The binder covers a mostly helical face of a histidine kinase from Komagataeibacter, an enzyme of the family that carries signals by phosphorylating a histidine. This surface is mixed: arginines give parts of it a strong positive charge, two aspartates form a smaller negative patch, and methionine and leucine side chains supply greasy ground between them. The binder is a minibinder of 85 residues. All structures here are computer models, and every binding effect is a prediction scored from those modelled interfaces, not a laboratory measurement.

Target sequence: MLSDNVNATPLPHHNRMIFMTSPARDSADTTDDRLRRHIHDIRGHLSPAMLRADSLALSRDERTRQAARDILAALDAATGELSAMRQLLAARKS

Starting binder sequence: DARERALAAREAILARFERDLATRDDPEEVFREAMERAEALVAEFPDLLSRRTLRRYFDYFASRAVERNPELEDVIDEAYDEYGF

Here is the predicted structure of the unmutated complex.
């Protein structure tokens, strides 16, 4: 069953307390959320290029396939680092 | 010939995902259905396509889905764990 509050605590009373008494925001959660957003955005920037290279890797021309595979190897390594960063952030949440 | 079939099937999956994402109200459902199609595609062409291919589809579908609904970030994070990416 899907957990209704797996990553969120209900915050309606928090909104009141923050609005009235606390000038500071929870910076640790904000920093991790910003990092998750950056990871997501980088994947979003890379993914169209990776899909284009995937198409070229299916080309009839062997030189084109090899160039595409070389490009994908580099991009796979970069996205592997992004996956590692995401896993580190997930470990911090638990 | 196998490459041509794989390329055509790939293009069909991507086009279907973009149509669904543009026209349907539930981007999480669109993401999940697109992933099912991508899994089937990789299974059909195991000599040409791999889990790395599936991860690239995942990254693309996830990015587009969260772009449409940022609240899906947590759902997508759980999906990364589910797929082992």
């Amino acid at each position: 069953m899907l957990s209704d509050n797996v990553n969120a605590t209900p915050l309606p009373h928090h909104n009141r307390m923050i609005f009235m008494t606390s000038p500071a925001r929870d910076s640790a959660d904000t920093t991790d959320d910003r990092l998750r957003r950056h990871i997501h955005d980088i994947r979003g920037h890379l993914s169209p290029a990776m899909l284009r290279a995937d198409s070229l890797a299916l080309s009839r021309d062997e030189r084109t396939r090899q160039a595409a595979r070389d490009i994908l190897a580099a991009l796979d390594a970069a996205t592997g680092e992004l996956s590692a960063m995401r896993q580190l952030l997930a470990a911090r949440k638990s | 010939d196998a490459r041509e079939r794989a390329l055509a099937a790939r293009e069909a999956i991507l086009a279907r995902f973009e149509r669904d994402l543009a026209t349907r109200d539930d981007p999480e459902e669109v993401f999940r259905e697109a992933m099912e199609r991508a899994e089937a595609l990789v299974a059909e062409f195991p000599d040409l396509l791999s889990r790395r291919t599936l991860r690239r589809y995942f990254d693309y579908f996830a990015s587009r889905a969260v772009e449409r609904n940022p609240e899906l970030e947590d759902v997508i994070d759980e999906a990364y764990d589910e797929y082992g990416f």

Three binder helices do most of the work in the starting model. Helix 1 lays L7 against the target's S55 and L58, while R10 hydrogen-bonds through its side chain to the backbone of the target's L51. On helix 3, R56 pairs with the target's D54 and D76, and Y57 and Y60 rest against L51. Helix 4 brings acidic residues to the target's arginines: E73 to R37 and D77 to R36. Each round below changes one or two binder residues and compares the result with the parent sequence, meaning the best design so far by the score.

Round 1 makes the substitution E73I on helix 4, and its predicted effect is positive, so I73 enters the parent sequence. In the starting design, E73 forms a salt bridge with the target's R37. I73 gives up that charge pair and packs against both R37 and H40. A plausible reason is that a nonpolar side chain gains more from covering these two residues than the acid gains from a single pairing.

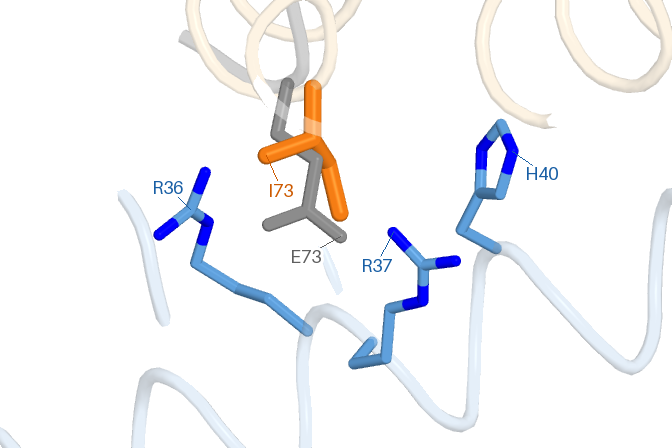
E73I on the binder, with the old side chain in gray, the new one in orange and the target's R36, R37 and H40 in blue. Here and below, any dashes link polar atoms that lie close in one sampled model; some don't hold up in repeat predictions, and the text doesn't count them.

Round 2 combines D59E on helix 3 with I73Q on helix 4; the pair underperforms in silico, and the parent sequence stands. D59 packs against the target's R43. E59 keeps that contact, adds a salt bridge to R43 and also reaches M50. Q73 hydrogen-bonds to H40 but no longer covers R37, and the neighboring D77 loses its salt bridge with R36. The gains at position 59 do not rescue the pair, perhaps because polar glutamine is a poorer packing partner than isoleucine.

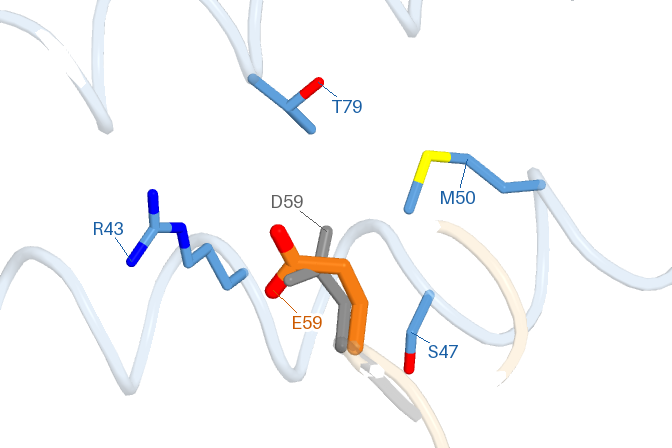
D59E on the binder, near the target's R43, S47, M50 and T79.

Round 3 pairs R3H on helix 1 with R56K on helix 3, and the double variant is far inferior by the score, so neither change is kept. R3 packs against the target's L58 but sits near R65, which has the same charge; H3 keeps only the L58 contact. R56 touches M50, D54 and L72 and forms salt bridges with D54 and D76. K56 retains M50 and the D54 pairing but loses L72 and D76. Lysine's smaller contact area is a likely part of the cost, though the two changes are not separated.

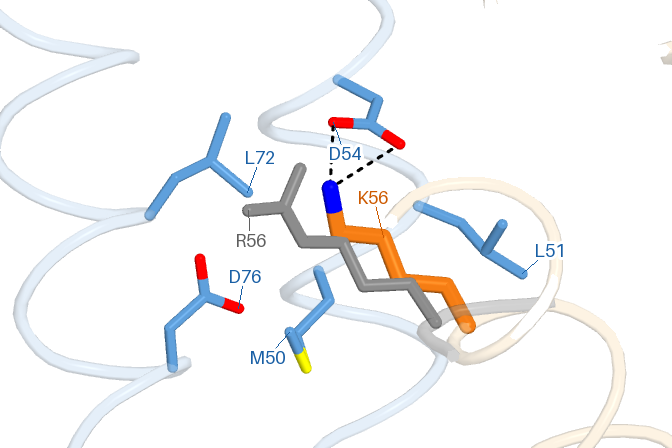
R56K on the binder, near the target's M50, L51, D54, L72 and D76.

Round 4 tests L7W on helix 1 together with I73T on helix 4. The predicted effect is negative, and the parent sequence is unchanged. L7 packs against the target's S55 and L58; W7 hydrogen-bonds to S55 but leaves L58. T73 has no lasting contact with the target, where I73 covers R37 and H40. Both positions therefore give up nonpolar packing, which may explain the drop without showing which loss matters more.

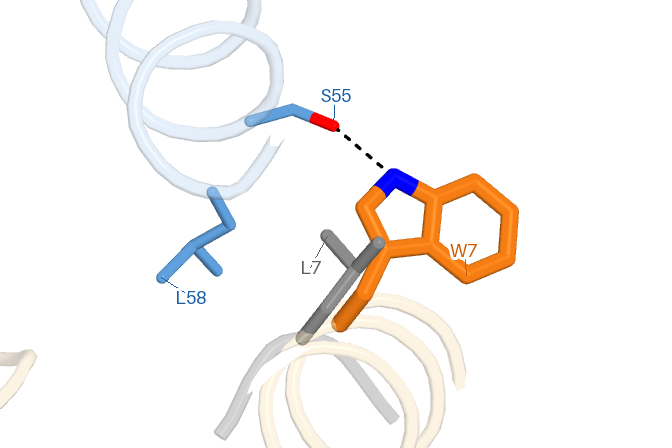
L7W on the binder, near the target's S55 and L58.

Round 5 joins V66P on helix 3 to I73Y on helix 4, and the result is inferior by the score; the parent sequence remains. V66 packs against the target's H40, whereas P66 makes no stable contact. Y73 still covers R37 and H40 and adds a hydrogen bond to R37, but D77 loses its salt bridge with R36. Proline is generally a poor fit within a helix, so V66P is a reasonable suspect, although I73Y cannot be cleared.

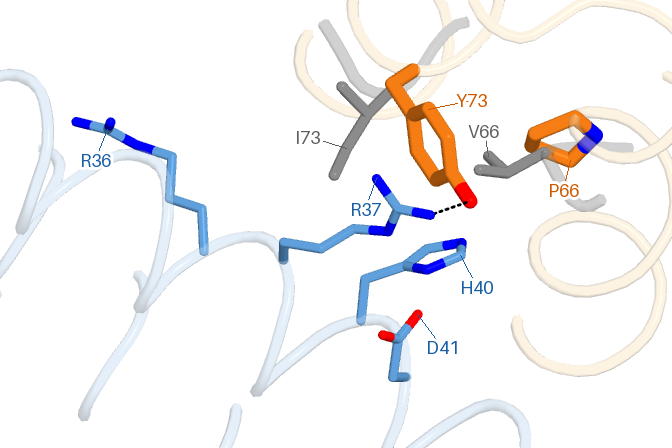
I73Y and V66P on the binder, near the target's R36, R37, H40 and D41.

Round 6 applies R3L on helix 1 and D81E on helix 4; in silico, this pair underperforms the parent sequence, which is retained. L3 keeps the contact with the target's L58, swaps R65 for R60 and removes a clash of like charges. R10 even gains a salt bridge with the target's D54. At the other end, D81 pairs with R86, while E81 only grazes it. Losing that charge pair may outweigh the gains on helix 1, but the round does not isolate it.

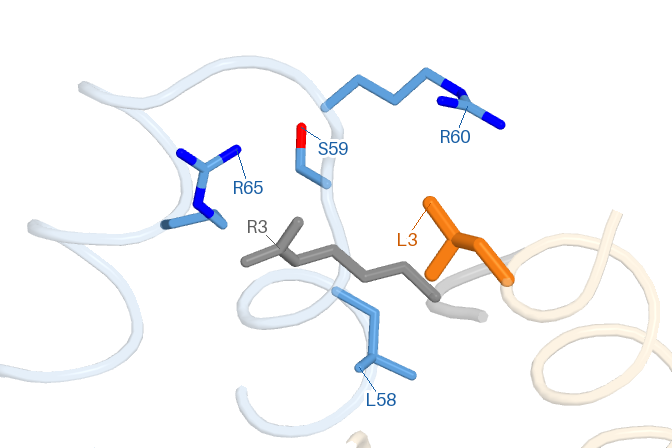
R3L on the binder, near the target's L58, S59, R60 and R65.

Round 7 brings in Y57H on helix 3 and I73S on helix 4, and the predicted effect is strongly negative; neither is carried forward. In the parent sequence, Y57 packs against the target's L51, and I73 against R37 and H40. The variant's placement on the target is too uncertain for its new contacts to be read. Both substitutions replace larger side chains with smaller, more polar ones, which may weaken the packing that holds the modelled complex together.

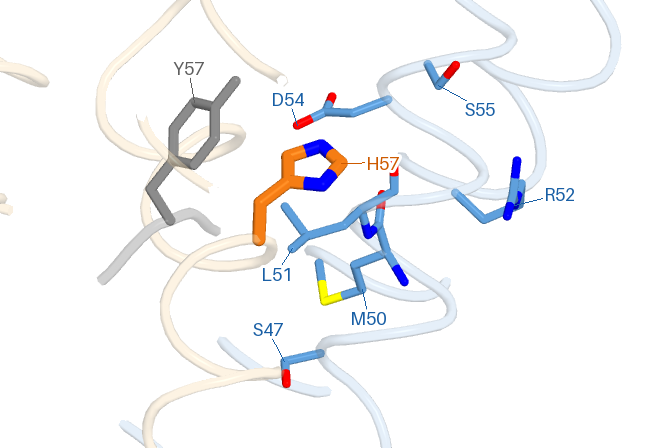
Y57H, with the variant laid onto the earlier design's pose, near the target's S47, M50, L51, R52, D54 and S55.

Round 8 places L7K on helix 1 and D59S on helix 3. By the score, the pair is level with the parent sequence, which is kept. K7 holds on to the target's L58 but loses S55. S59 gives up D59's contact with R43 and merely brushes S47, and D77 loses its salt bridge with R36. The contacts do not explain why these losses carry so little predicted cost.

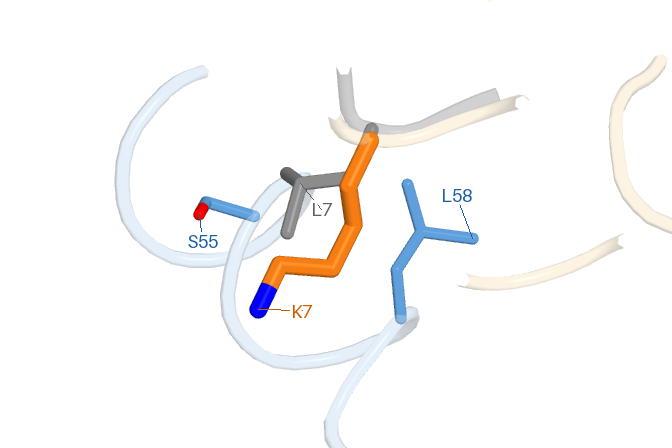
L7K on the binder, near the target's S55 and L58.

Round 9 puts R56K on helix 3 alongside I73T on helix 4; the combination is far inferior by the score, and the parent sequence stays in place. K56 packs against the target's M50, L51 and D54 and keeps the D54 salt bridge, but again loses L72 and the pairing with D76. T73 makes no steady contact, and D77 also loses R36. The likeliest reading is a joint loss of charge pairing and packing, with no way to apportion it.

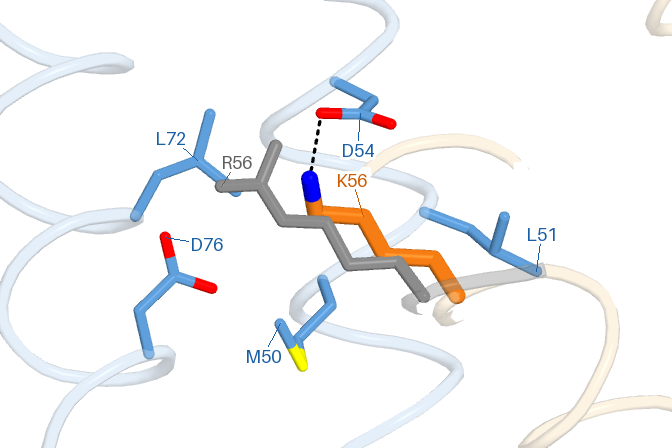
R56K, seen in the background with I73T, near the target's M50, L51, D54, L72 and D76.

Round 10 introduces R56Y on helix 3 and E82A on helix 4, and this pair outperforms the parent sequence in silico; both changes are carried forward. Y56 gives up two salt bridges, yet packs against the target's M50, L51, D54, L72 and D76 and hydrogen-bonds to D76. R10 gains a salt bridge with D54. Position 82 touches nothing on the target before or after. An aromatic side chain with a polar hydroxyl plausibly suits this mix of greasy and acidic residues, though E82A is not tested apart.

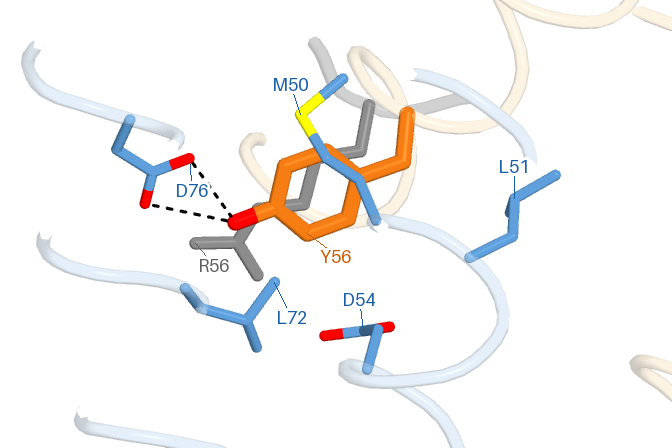
R56Y on the binder, near the target's M50, L51, D54, L72 and D76.

Round 11 combines D59P on helix 3 with Y80L on helix 4, and the predicted effect is negative by a wide margin; the parent sequence is retained. In the parent, D59 now packs against the target's R43 and forms a salt bridge with it, while Y80 covers R43 and R86. P59 and L80 each make only marginal contact with R43, and R86 is lost from position 80. The weakened hold on these arginines, one of them through a lost charge pair, is a probable cause.

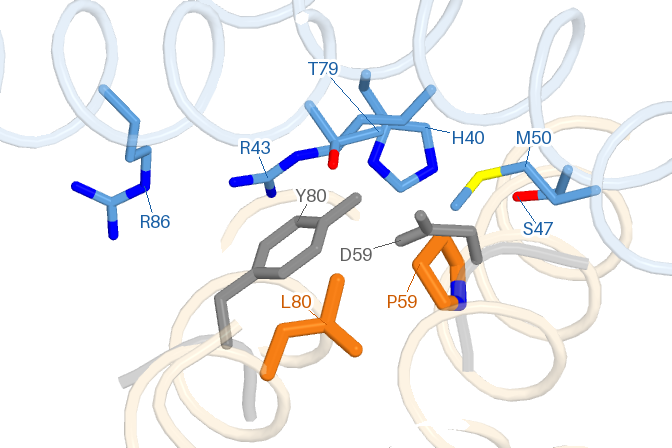
D59P and Y80L on the binder, near the target's H40, R43, S47, M50, T79 and R86.

Round 12 makes E67R alone on helix 3, and the score shows no real difference from the parent sequence, which is kept. Neither E67 nor R67 has a steady contact with the target. A few contacts shift elsewhere: L14 reaches L51, Y60 reaches S47 and I73 reaches R36. The flat result fits a side chain that lies away from the interface.

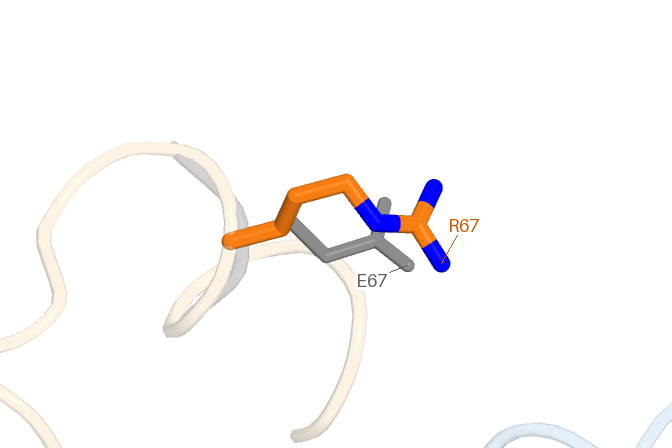
E67R, with the old binder laid onto the new pose; no target residue is close enough to be drawn.

Round 13 sets T53H and D59R together on helix 3, and the pair falls far below the parent sequence by the score, so both are dropped. H53 keeps T53's hydrogen bond to the target's D54 and packs against it as well. R59 abandons R43, instead packing against M50 and T79 and pairing with D76. Replacing a negative charge with a positive one beside R43 is the more obvious liability, but T53H is not excluded.

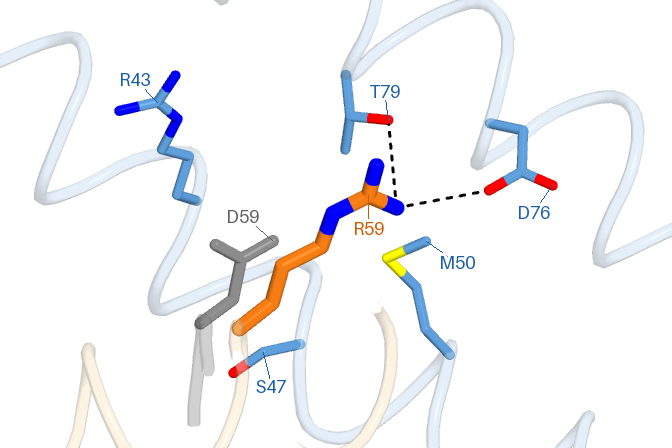
D59R on the binder, near the target's R43, S47, M50, D76 and T79.

Round 14 pairs V66I on helix 3 with Y80E on helix 4. The predicted effect is positive, and both residues join the parent sequence. I66 keeps V66's contact with the target's H40 and extends to R37. Y80 packs against R43 and R86; E80 forms salt bridges with both and still packs against R86. An acid between two arginines is a sensible electrostatic match, and the larger I66 may help too, but their shares are unknown.

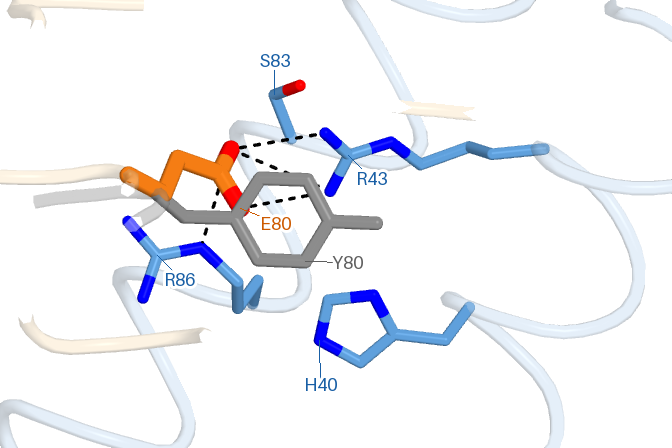
Y80E on the binder, near the target's H40, R43, S83 and R86.

Round 15 tries R3Q on helix 1 with Y57L on helix 3, and the pair scores about the same as the parent sequence, which stays. R3 packs against the target's L58 with the like-charged R60 nearby; Q3 keeps L58 and removes the charge conflict. L57 still packs against L51, as Y57 does. Retaining a nonpolar contact at position 57 may be why the predicted change is so small.

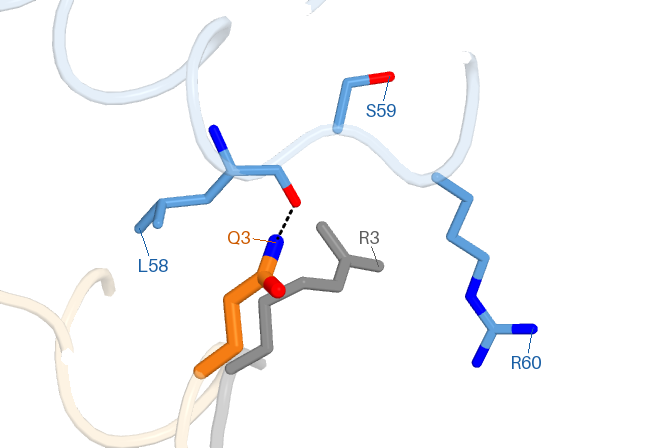
R3Q on the binder, near the target's L58, S59 and R60.

Round 16 unites R52N on helix 3 with I73Q on helix 4; the double variant is inferior by the score and is not adopted. R52 forms a salt bridge with the target's D76, while N52 scarcely reaches it. Q73 leaves H40, packs against R36 and R37 and hydrogen-bonds through its side chain to the backbone of R37. The lost charge pair at D76 is a likely contributor, with the change at position 73 possibly adding to it.

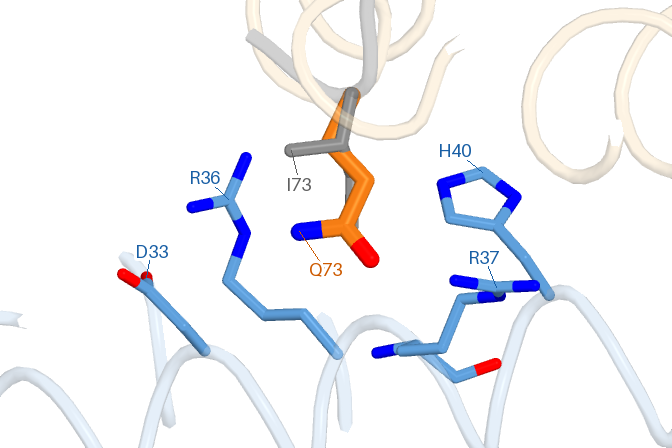
I73Q on the binder, near the target's D33, R36, R37 and H40.

Round 17 couples E28R on helix 2 with I73Y on helix 4, and in silico it underperforms the parent sequence, which is unchanged. Position 28 has no steady contact with the target in either form. Y73 packs against R37 and H40 and hydrogen-bonds to D41, but loses R36, and I66 no longer touches R37. The bulkier tyrosine may crowd I66, although the pairing leaves that unproven.

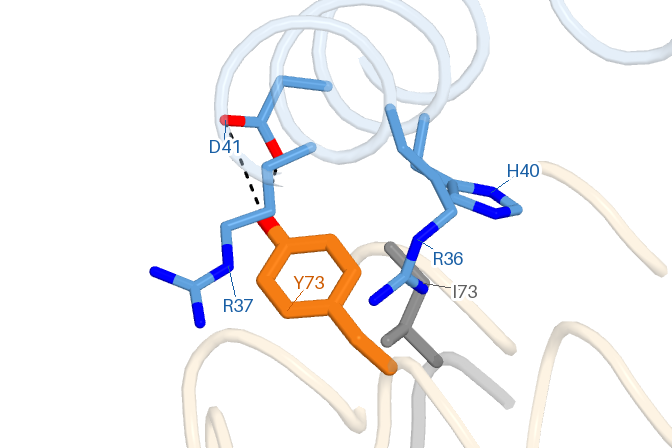
I73Y on the binder, near the target's R36, R37, H40 and D41.

Round 18 brings together Y56R on helix 3 and E80W on helix 4, and the predicted loss is large; the parent sequence holds. R56 regains salt bridges with the target's D54 and D76 but gives up L72. W80 still packs against R43 and R86, yet has no charge to offer either one. Losing E80's two salt bridges is a plausible cause, with the return to arginine at position 56 a second candidate.

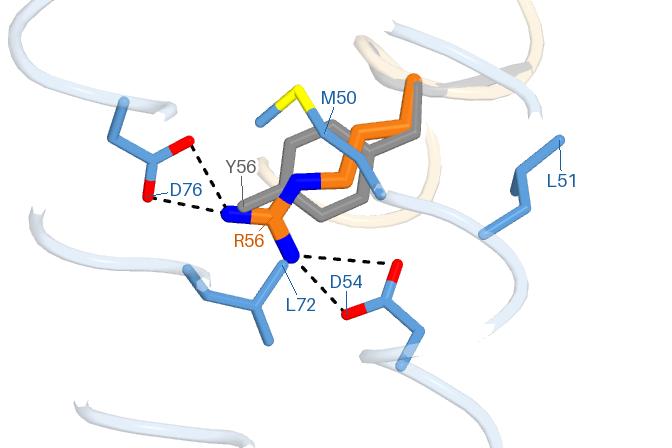
Y56R, with the old binder laid onto the new pose, near the target's M50, L51, D54, L72 and D76.

Round 19 makes L49R alone, in the loop before helix 3, and its score is essentially equal to that of the parent sequence, so L49 stays. L49 only skims the target's L58, while R49 forms a salt bridge with D54. In exchange, R10 loses its hydrogen bond to the backbone of L51 and its packing against D54, and L48 loses L58. The new charge pair is probably offset by these losses.

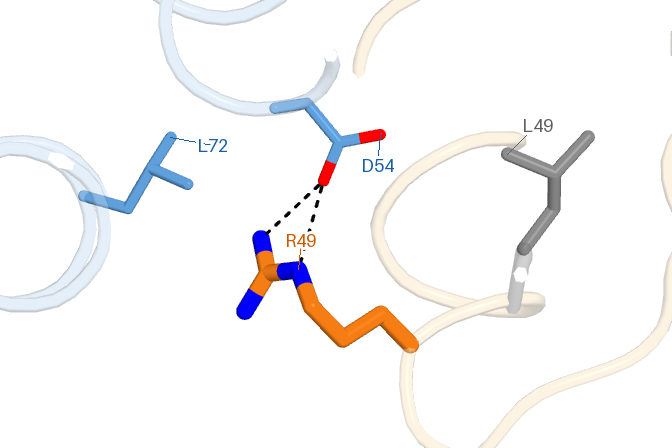
L49R, with the old binder laid onto the new pose, near the target's D54 and L72.

The best design overall is therefore the parent sequence reached in round 14, carrying E73I, R56Y, E82A, V66I and Y80E. It is far superior to the starting design by the score, and its modelled interface is a confident one.

Best binder sequence: DARERALAAREAILARFERDLATRDDPEEVFREAMERAEALVAEFPDLLSRRTLRYYFDYFASRAIERNPELIDVIDEAEDAYGF

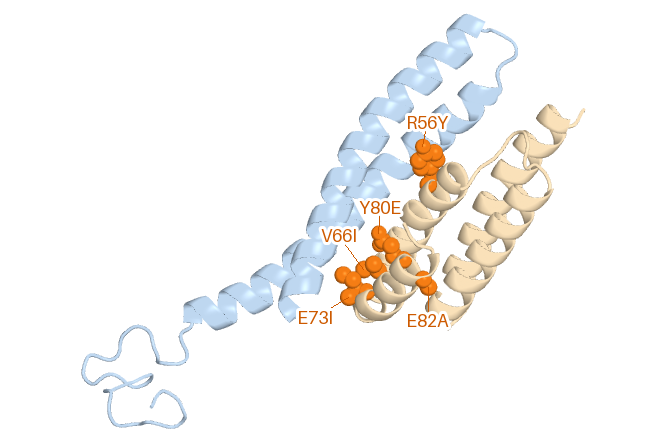
The whole final complex, with the target in pale blue, the binder in pale orange and the side chains that differ from the start as orange spheres.

For this target, the predictions favor a binder that matches each patch with its own chemistry. Helix 4 faces the arginines and wants acids: E80 bridges R43 and R86, D77 bridges R36 and R86, D74 pairs with R36 and D81 with R86. Leucine and tryptophan at position 80 both appear in much weaker designs, though always beside another change. Position 73 is the exception on this helix. There, isoleucine beats glutamate in a clean comparison, and no design with glutamine, threonine, serine or tyrosine improves on it, although each was tried only with a partner.

On helix 3, position 56 favors tyrosine against M50, L51, D54, L72 and D76; both designs with lysine there score far worse, each with a second change. Position 66 seems to want a branched nonpolar residue near R37 and H40, and proline looks unwise. Position 57 appears to need a nonpolar surface against L51, since leucine is tolerated in its pair. D59 is best left alone: proline and arginine accompany large losses and glutamate a plain one, while serine comes through level. R52 and R55 supply the positive charge that D76 calls for.

On helix 1, R10 serves D54, S55 and the backbone of L51, and L7 covers S55 and L58, where lysine is tolerated but tryptophan accompanies a loss. Position 3 offers little: none of its replacements brings a gain. Positions 67 and 49 are neutral to the single changes tried. What to avoid, on these predictions, is positive charge facing R43, the loss of acids near R36, R43 and R86, and small polar residues where I73 packs.